The target is an ATP-binding protein.

Target sequence: MEPSRATTRRHLSTSPFKPRVPEPVKTFEEGDRVSHDKEGLGRITAVEGTHAVVVDLGGGRLLRVVSPFDKLHLL

Starting nanobody, numbered sequentially along its chain: QLQLVESGGGLVQAGGSMRLSCAASGSNSDYRMGWHRQAPGKQRELVAAIVGDRTVYDDSVKGRFTISRDNTKNTVYLQMNSLKVEDTAVYYCARVDPNPGYKRYWGQGTQVTVSS

Folding the sequences together gives this model.
Amino acid sequence: MEPSRATTRRHLSTSPFKPRVPEPVKTFEEGDRVSHDKEGLGRITAVEGTHAVVVDLGGGRLLRVVSPFDKLHLL
Amino acid sequence: QLQLVESGGGLVQAGGSMRLSCAASGSNSDYRMGWHRQAPGKQRELVAAIVGDRTVYDDSVKGRFTISRDNTKNTVYLQMNSLKVEDTAVYYCARVDPNPGYKRYWGQGTQVTVSS
Repeated sequence: MEPSRATTRRHLSTSPFKPRVPEPVKTFEEGDRVSHDKEGLGRITAVEGTHAVVVDLGGGRLLRVVSPFDKLHLL
Repeated sequence: QLQLVESGGGLVQAGGSMRLSCAASGSNSDYRMGWHRQAPGKQRELVAAIVGDRTVYDDSVKGRFTISRDNTKNTVYLQMNSLKVEDTAVYYCARVDPNPGYKRYWGQGTQVTVSS
């Protein structure tokens, strides 16, 4: 195995860092179809930062759901 | 490699019935399964889904369509009764895995055509 020292000395002599890929988190986007454990089927109509979303449940009913989103599931 | 294998589509007369099947790889009971459809010129929209031990339906299909799961076969079904011409679409099976993070998988789709 060629050691990286000879080849990477000038341009590729970096520590063998494994790029850190962020773990996916439970997030939602406007338009997502979702199920709320209590309220049933809905659609995300607004995203308020990372802490809350607004779910349109139909018939003019809007529900604001605050993180953590344990009861809200992407479909 | 995860795959969703759909079957059961085809041509049916209005008022008729049809059952779609979707076999999924894996045995994790934490995932969600569902059916979406895309009619010509329209966006893909939810039809029905299983979330844990509950089912959800779009209003346009309530009372006519039934989603069910057979865990011994890792298969989800969509029973479609009282079919209408407006039910004509490509039907897609979907699976949403909660881990290692939130990923949705689609089948290739099966055409359902309802003739009057």

All structures and binding effects described here are computed predictions, not experimental measurements.

## Design 1

What does R32K+V96L do to the starting nanobody?

Prediction: The modelled interaction gets much weaker. In the starting binder, Arg32 of CDR1 lies against target His73 and hydrogen-bonds to it and to the Leu74 backbone, while Val96 of CDR3 grazes target Leu74 and Leu75. The variant cannot be placed reliably, and neither mutation can be blamed alone. The start remains the working design.

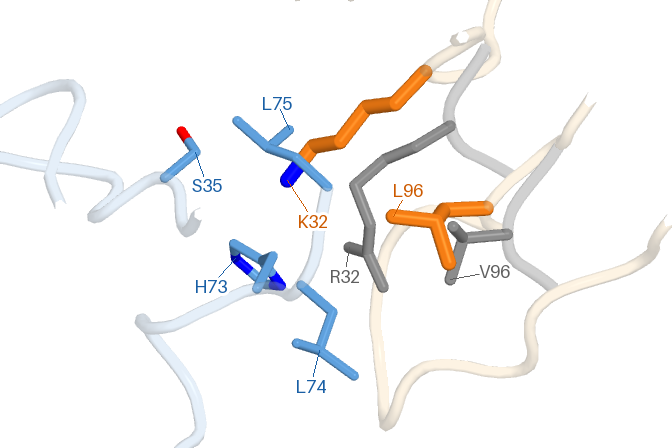
R32K+V96L near target Ser35, His73, Leu74 and Leu75, with old side chains gray, new ones orange and target residues blue. These views use one predicted model apiece and draw its polar contacts as dashes; the description keeps to bonds found in a majority of the models.

## Design 2

How does P100V, in CDR3, fare?

Prediction: The modelled interaction is essentially unchanged. Binder Pro100 only brushes target Pro24, and valine makes no lasting contact, so little seems to be at stake here. The working design keeps proline.

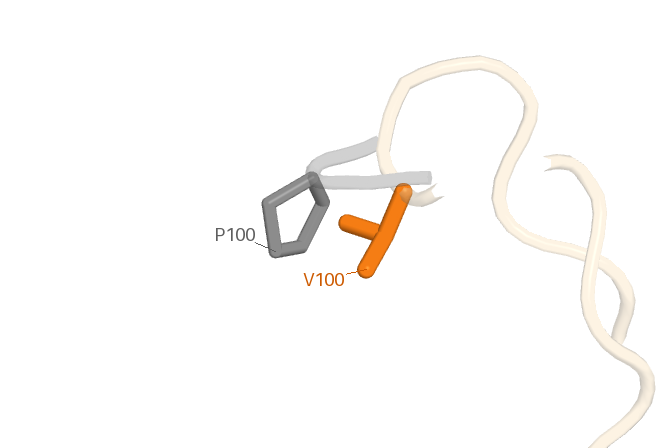
P100V, with no target residue close enough to be drawn.

## Design 3

What follows from A49V, in CDR2?

Prediction: A much weaker modelled interaction results, and the mutation is dropped. Binder Ala49 rests against target Leu75, whereas the valine variant has no dependable binding position. A side chain that branches close to the backbone may fit this spot poorly.

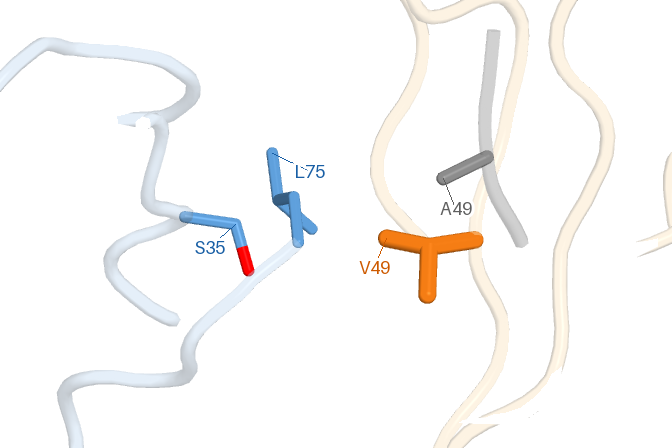
A49V beside target Ser35 and Leu75.

## Design 4

What is the effect of V56T+R104Q?

Prediction: The pair greatly weakens the modelled interaction and is set aside. Binder Val56 lightly touches target Ser35 and Leu75, while binder Arg104 lies along target Leu74 and hydrogen-bonds to the Leu75 backbone. The shorter glutamine may not reach that backbone, but the new contacts are uncertain and threonine could also contribute.

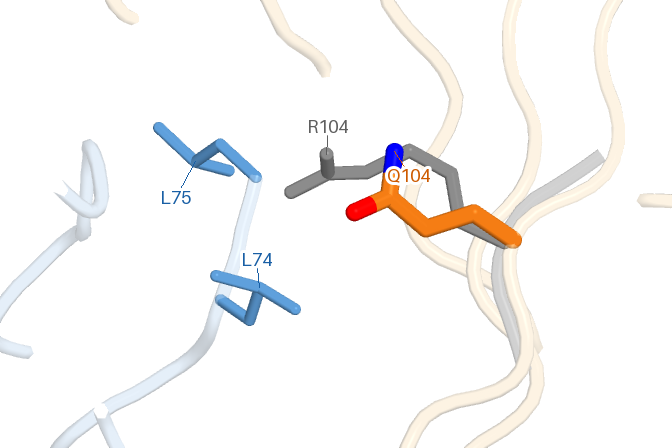
R104Q overlaid on the working design's pose, near target Leu74 and Leu75.

## Design 5

What happens with D58K, in CDR2?

Prediction: The modelled interaction gets weaker. Binder Asp58 forms a salt bridge with target Arg33. The variant's placement is unresolved, but facing arginine with another positive charge plausibly trades attraction for repulsion. Aspartate stays.

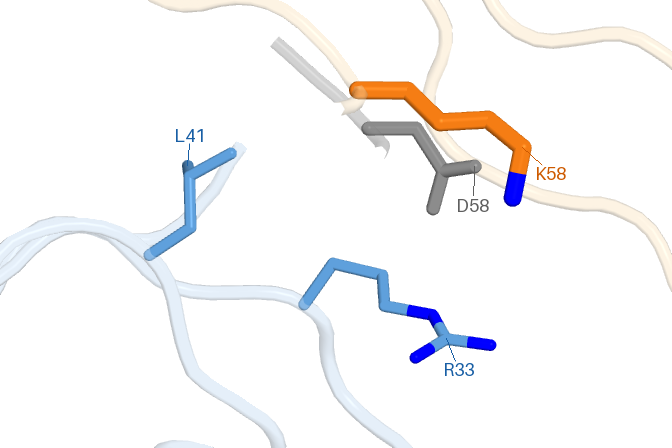
D58K near target Arg33 and Leu41.

## Design 6

How does V51T+Y102T compare with the working design?

Prediction: Its modelled interaction is weaker, so neither mutation is kept. Binder Val51 sits against target His73, and binder Tyr102 against target Lys26 and Leu74. Threonine offers less nonpolar surface at both sites, which may explain the loss, though there is no trustworthy structure to check.

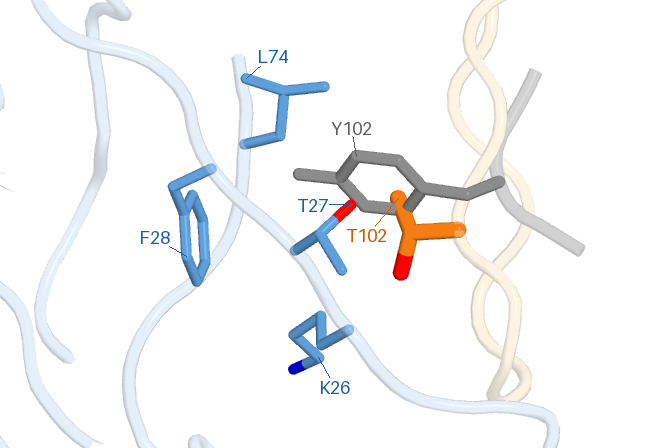
Y102T with target Lys26, Thr27, Phe28 and Leu74.

## Design 7

Where does D30N+R54I lead?

Prediction: It leads to a weaker modelled interaction, leaving the working design as it is. Binder Asp30 has no persistent target contact, but binder Arg54 touches target Asp37 and forms a salt bridge with it. Isoleucine cannot pair with that charge, a possible cause, although the mutations are not separated and the new arrangement is unclear.

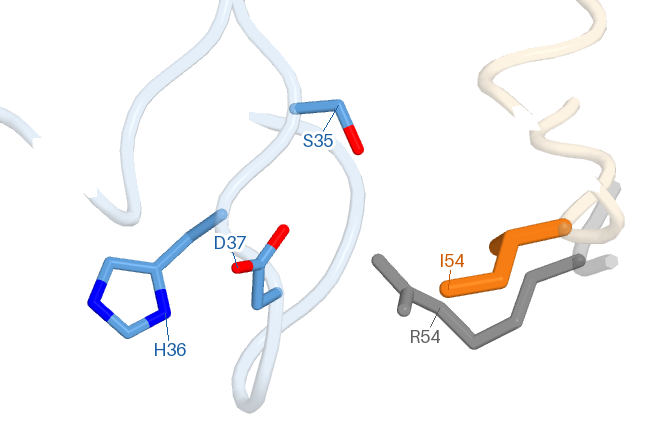
R54I near target Ser35, His36 and Asp37.

## Design 8

What does A49Y+R54W do in CDR2?

Prediction: The modelled interaction holds about steady. Binder Tyr49 keeps alanine's contact with target Leu75, and binder Trp54 still meets target Asp37, without the salt bridge. New contacts, from binder Val51 to target Ser35 and binder Val56 to target Gly40, may compensate. Size alone therefore seems not to explain the A49V result. The pair is not adopted.

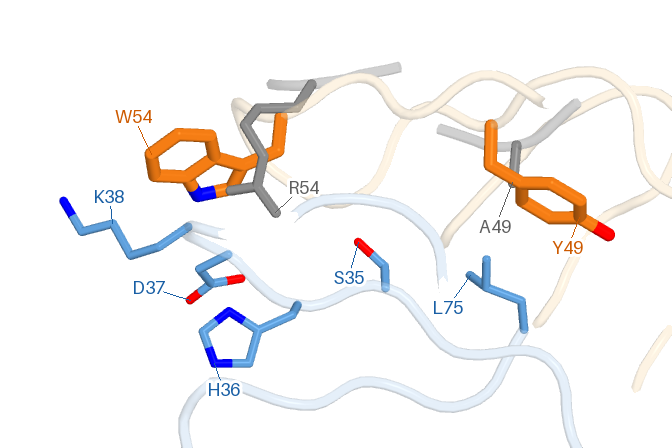
A49Y+R54W among target Ser35, His36, Asp37, Lys38 and Leu75.

## Design 9

How does the binder respond to Y102M, in CDR3?

Prediction: The modelled interaction gets stronger. Methionine preserves tyrosine's contacts with target Lys26 and Leu74 and also reaches Thr27 and Phe28. Its flexible, nonpolar chain probably follows this surface better than a rigid ring does. Y102M joins the working design.

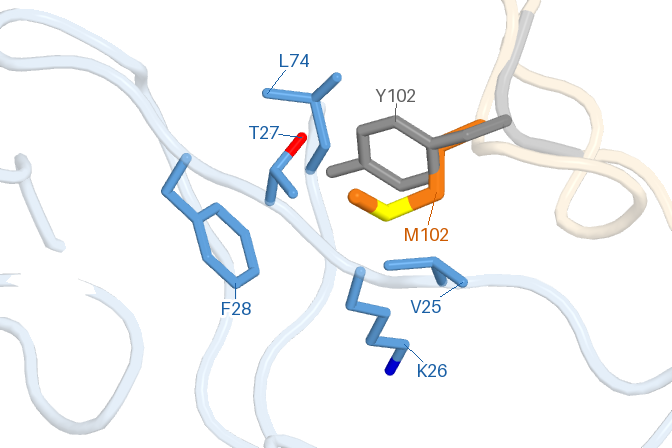
Y102M with target Val25, Lys26, Thr27, Phe28 and Leu74.

## Design 10

What comes of adding R32I+N99Y?

Prediction: Together they strengthen the modelled interaction, and both are carried forward. Binder Ile32 stays against target His73 but gives up arginine's hydrogen bond to the Leu74 backbone. Where binder Asn99 has no stable contact, tyrosine lies across target Pro24, Val25 and Lys26 and hydrogen-bonds to the Pro24 backbone. The added surface may outweigh the lost bond, but neither mutation is tested alone.

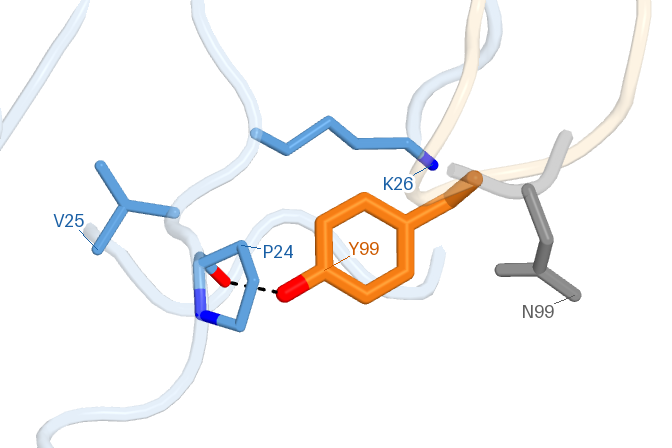
N99Y beside target Pro24, Val25 and Lys26.

## Design 11

What is the outcome of V56H, in CDR2?

Prediction: Modelled strength stays much the same. In the working design, binder Val56 now touches target Leu41. Histidine keeps that contact, adds target Ser35 and Gly40, and hydrogen-bonds to Ser35. The contacts do not explain why this brings no gain. Valine is retained.

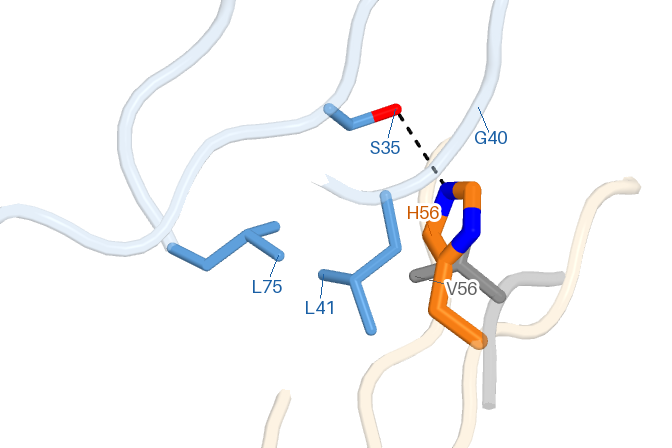
V56H near target Ser35, Gly40, Leu41 and Leu75.

## Design 12

How does A49L+R54Y turn out?

Prediction: The modelled interaction becomes far weaker, and both mutations are discarded. Binder Ala49 contacts target Leu75, while binder Arg54 has its salt bridge to target Asp37 and now a hydrogen bond to Ser35. No reliable complex emerges for the variant. Since A49Y+R54W is tolerated in an earlier working design, neither bulk nor the lost charge seems a sufficient explanation.

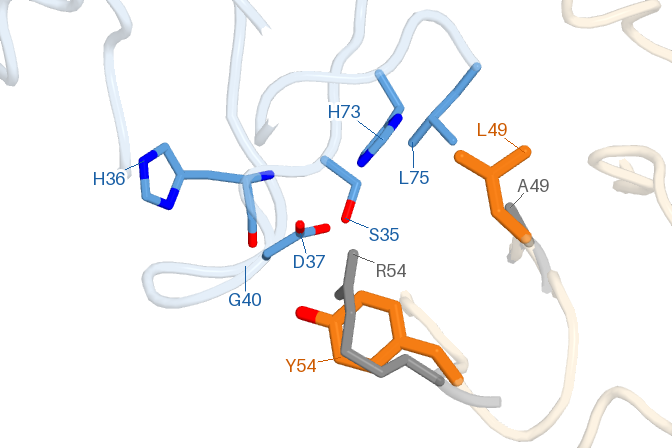
A49L+R54Y overlaid on the working design's pose, with target Ser35, Asp37, His73 and Leu75 among the residues drawn.

## Design 13

What happens when V51M+V96R is introduced?

Prediction: There is no appreciable change in the modelled interaction, and the pair is left out. Binder position 51 switches from target His73 to Ser35, and binder Ile32 also loses its contact with His73. Binder Val96 sits against target Leu74 and Leu75; arginine keeps the former contact and hydrogen-bonds to the latter's backbone. Gains and losses may cancel.

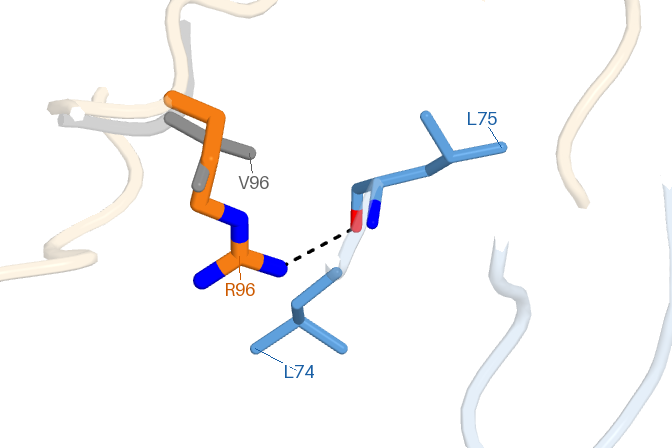
V96R beside target Leu74 and Leu75.

## Design 14

What effect does V56M+D58S have?

Prediction: It makes the modelled interaction much weaker and is not kept. Binder Val56 contacts target Leu41, and binder Asp58 pairs with target Arg33, but the variant's contacts cannot be assigned. Serine cannot form the salt bridge, an explanation consistent with D58K, though the longer methionine may share responsibility.

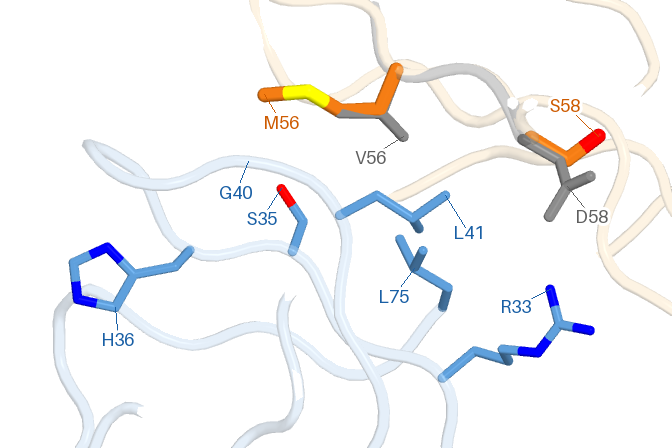
V56M+D58S near target Arg33, Ser35, His36, Gly40, Leu41 and Leu75.

## Design 15

How does N28I+R54K fare?

Prediction: A stronger modelled interaction follows, and both mutations enter the working design. Binder position 28 makes no lasting target contact before or after. Binder Lys54 hydrogen-bonds to the backbone of target Asp37, replacing arginine's salt bridge to Asp37 and hydrogen bond to Ser35. Meanwhile, binder Tyr99 leaves target Pro24 and Val25 for Pro68 and Phe69. That nonpolar surface may suit its ring, but the contacts do not show which mutation drives the gain.

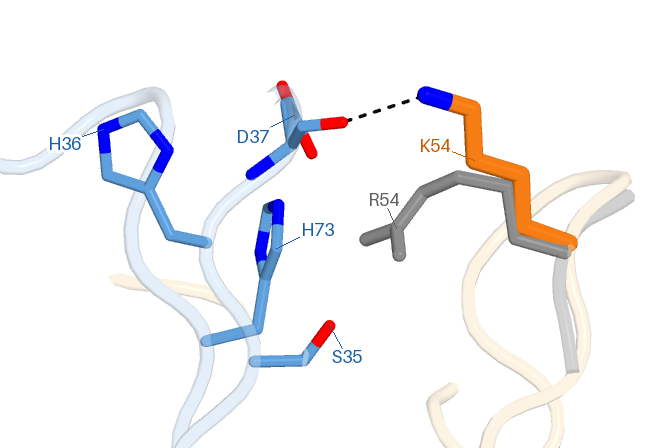
R54K with target Ser35, His36, Asp37 and His73.

## Design 16

What does V96E do in CDR3?

Prediction: The modelled interaction weakens sharply, so valine stays. Binder Val96 nestles against target Leu74 and Leu75, while the glutamate variant finds no convincing placement. Arginine is tolerated here alongside V51M, so the likely problem is specifically a negative charge, which suits neither the leucine side chains nor nearby backbone oxygens.

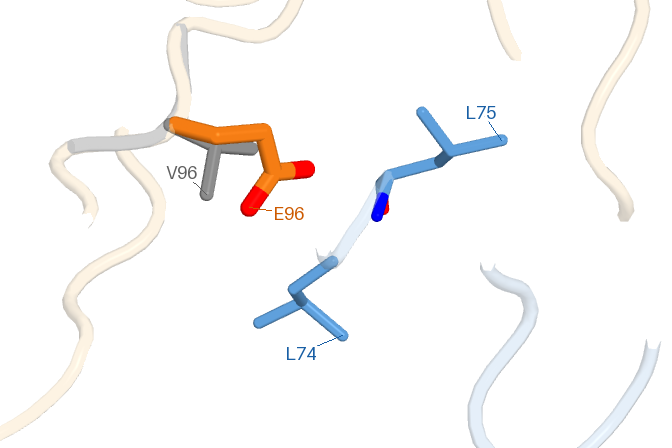
V96E overlaid on the working design's pose, near target Leu74 and Leu75.

## The resulting nanobody

The best design overall carries N28I+R32I+R54K+N99Y+Y102M. Its modelled interaction is far stronger than that of the start, and its interface is predicted with confidence.

Final sequence: QLQLVESGGGLVQAGGSMRLSCAASGSISDYIMGWHRQAPGKQRELVAAIVGDKTVYDDSVKGRFTISRDNTKNTVYLQMNSLKVEDTAVYYCARVDPYPGMKRYWGQGTQVTVSS

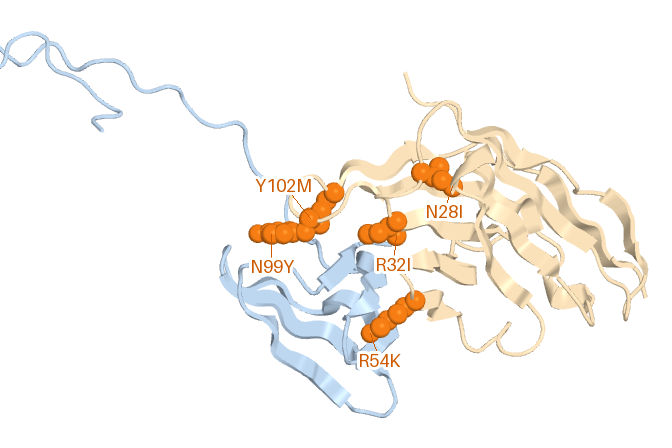
The whole final complex, with the target pale blue, the binder pale orange and side chains that differ from the start as orange spheres.

## What this target wants

The predictions favor mostly nonpolar contact around target His73, Leu74 and Leu75. Binder Ile32 and Val51 meet the histidine, while binder Ala49, Val96 and framework Leu46 cover the leucines. Binder Arg104 adds contact with target Leu74 and a hydrogen bond to the Leu75 backbone.

In CDR3, they favor a long, flexible, nonpolar side chain at position 102, reaching target Lys26 through Phe28. Methionine there is the only gain traced to a single mutation. An aromatic ring at binder position 99, finally against target Pro68 and Phe69, belongs to a favored pair.

In CDR2, they favor an acidic residue at position 58 opposite target Arg33. Binder Lys54, a hydrogen-bond donor to the backbone of target Asp37, is favored together with Ile28, so a salt bridge there appears dispensable.

The predictions argue against reversing or removing the charge of binder Asp58, and against glutamate at binder position 96 or valine at 49. Leucine at 49, threonine at 102 and glutamine at 104 are also suspect, although each appears only with a second mutation. Extra contacts alone, as with V56H, do not guarantee a stronger modelled interaction.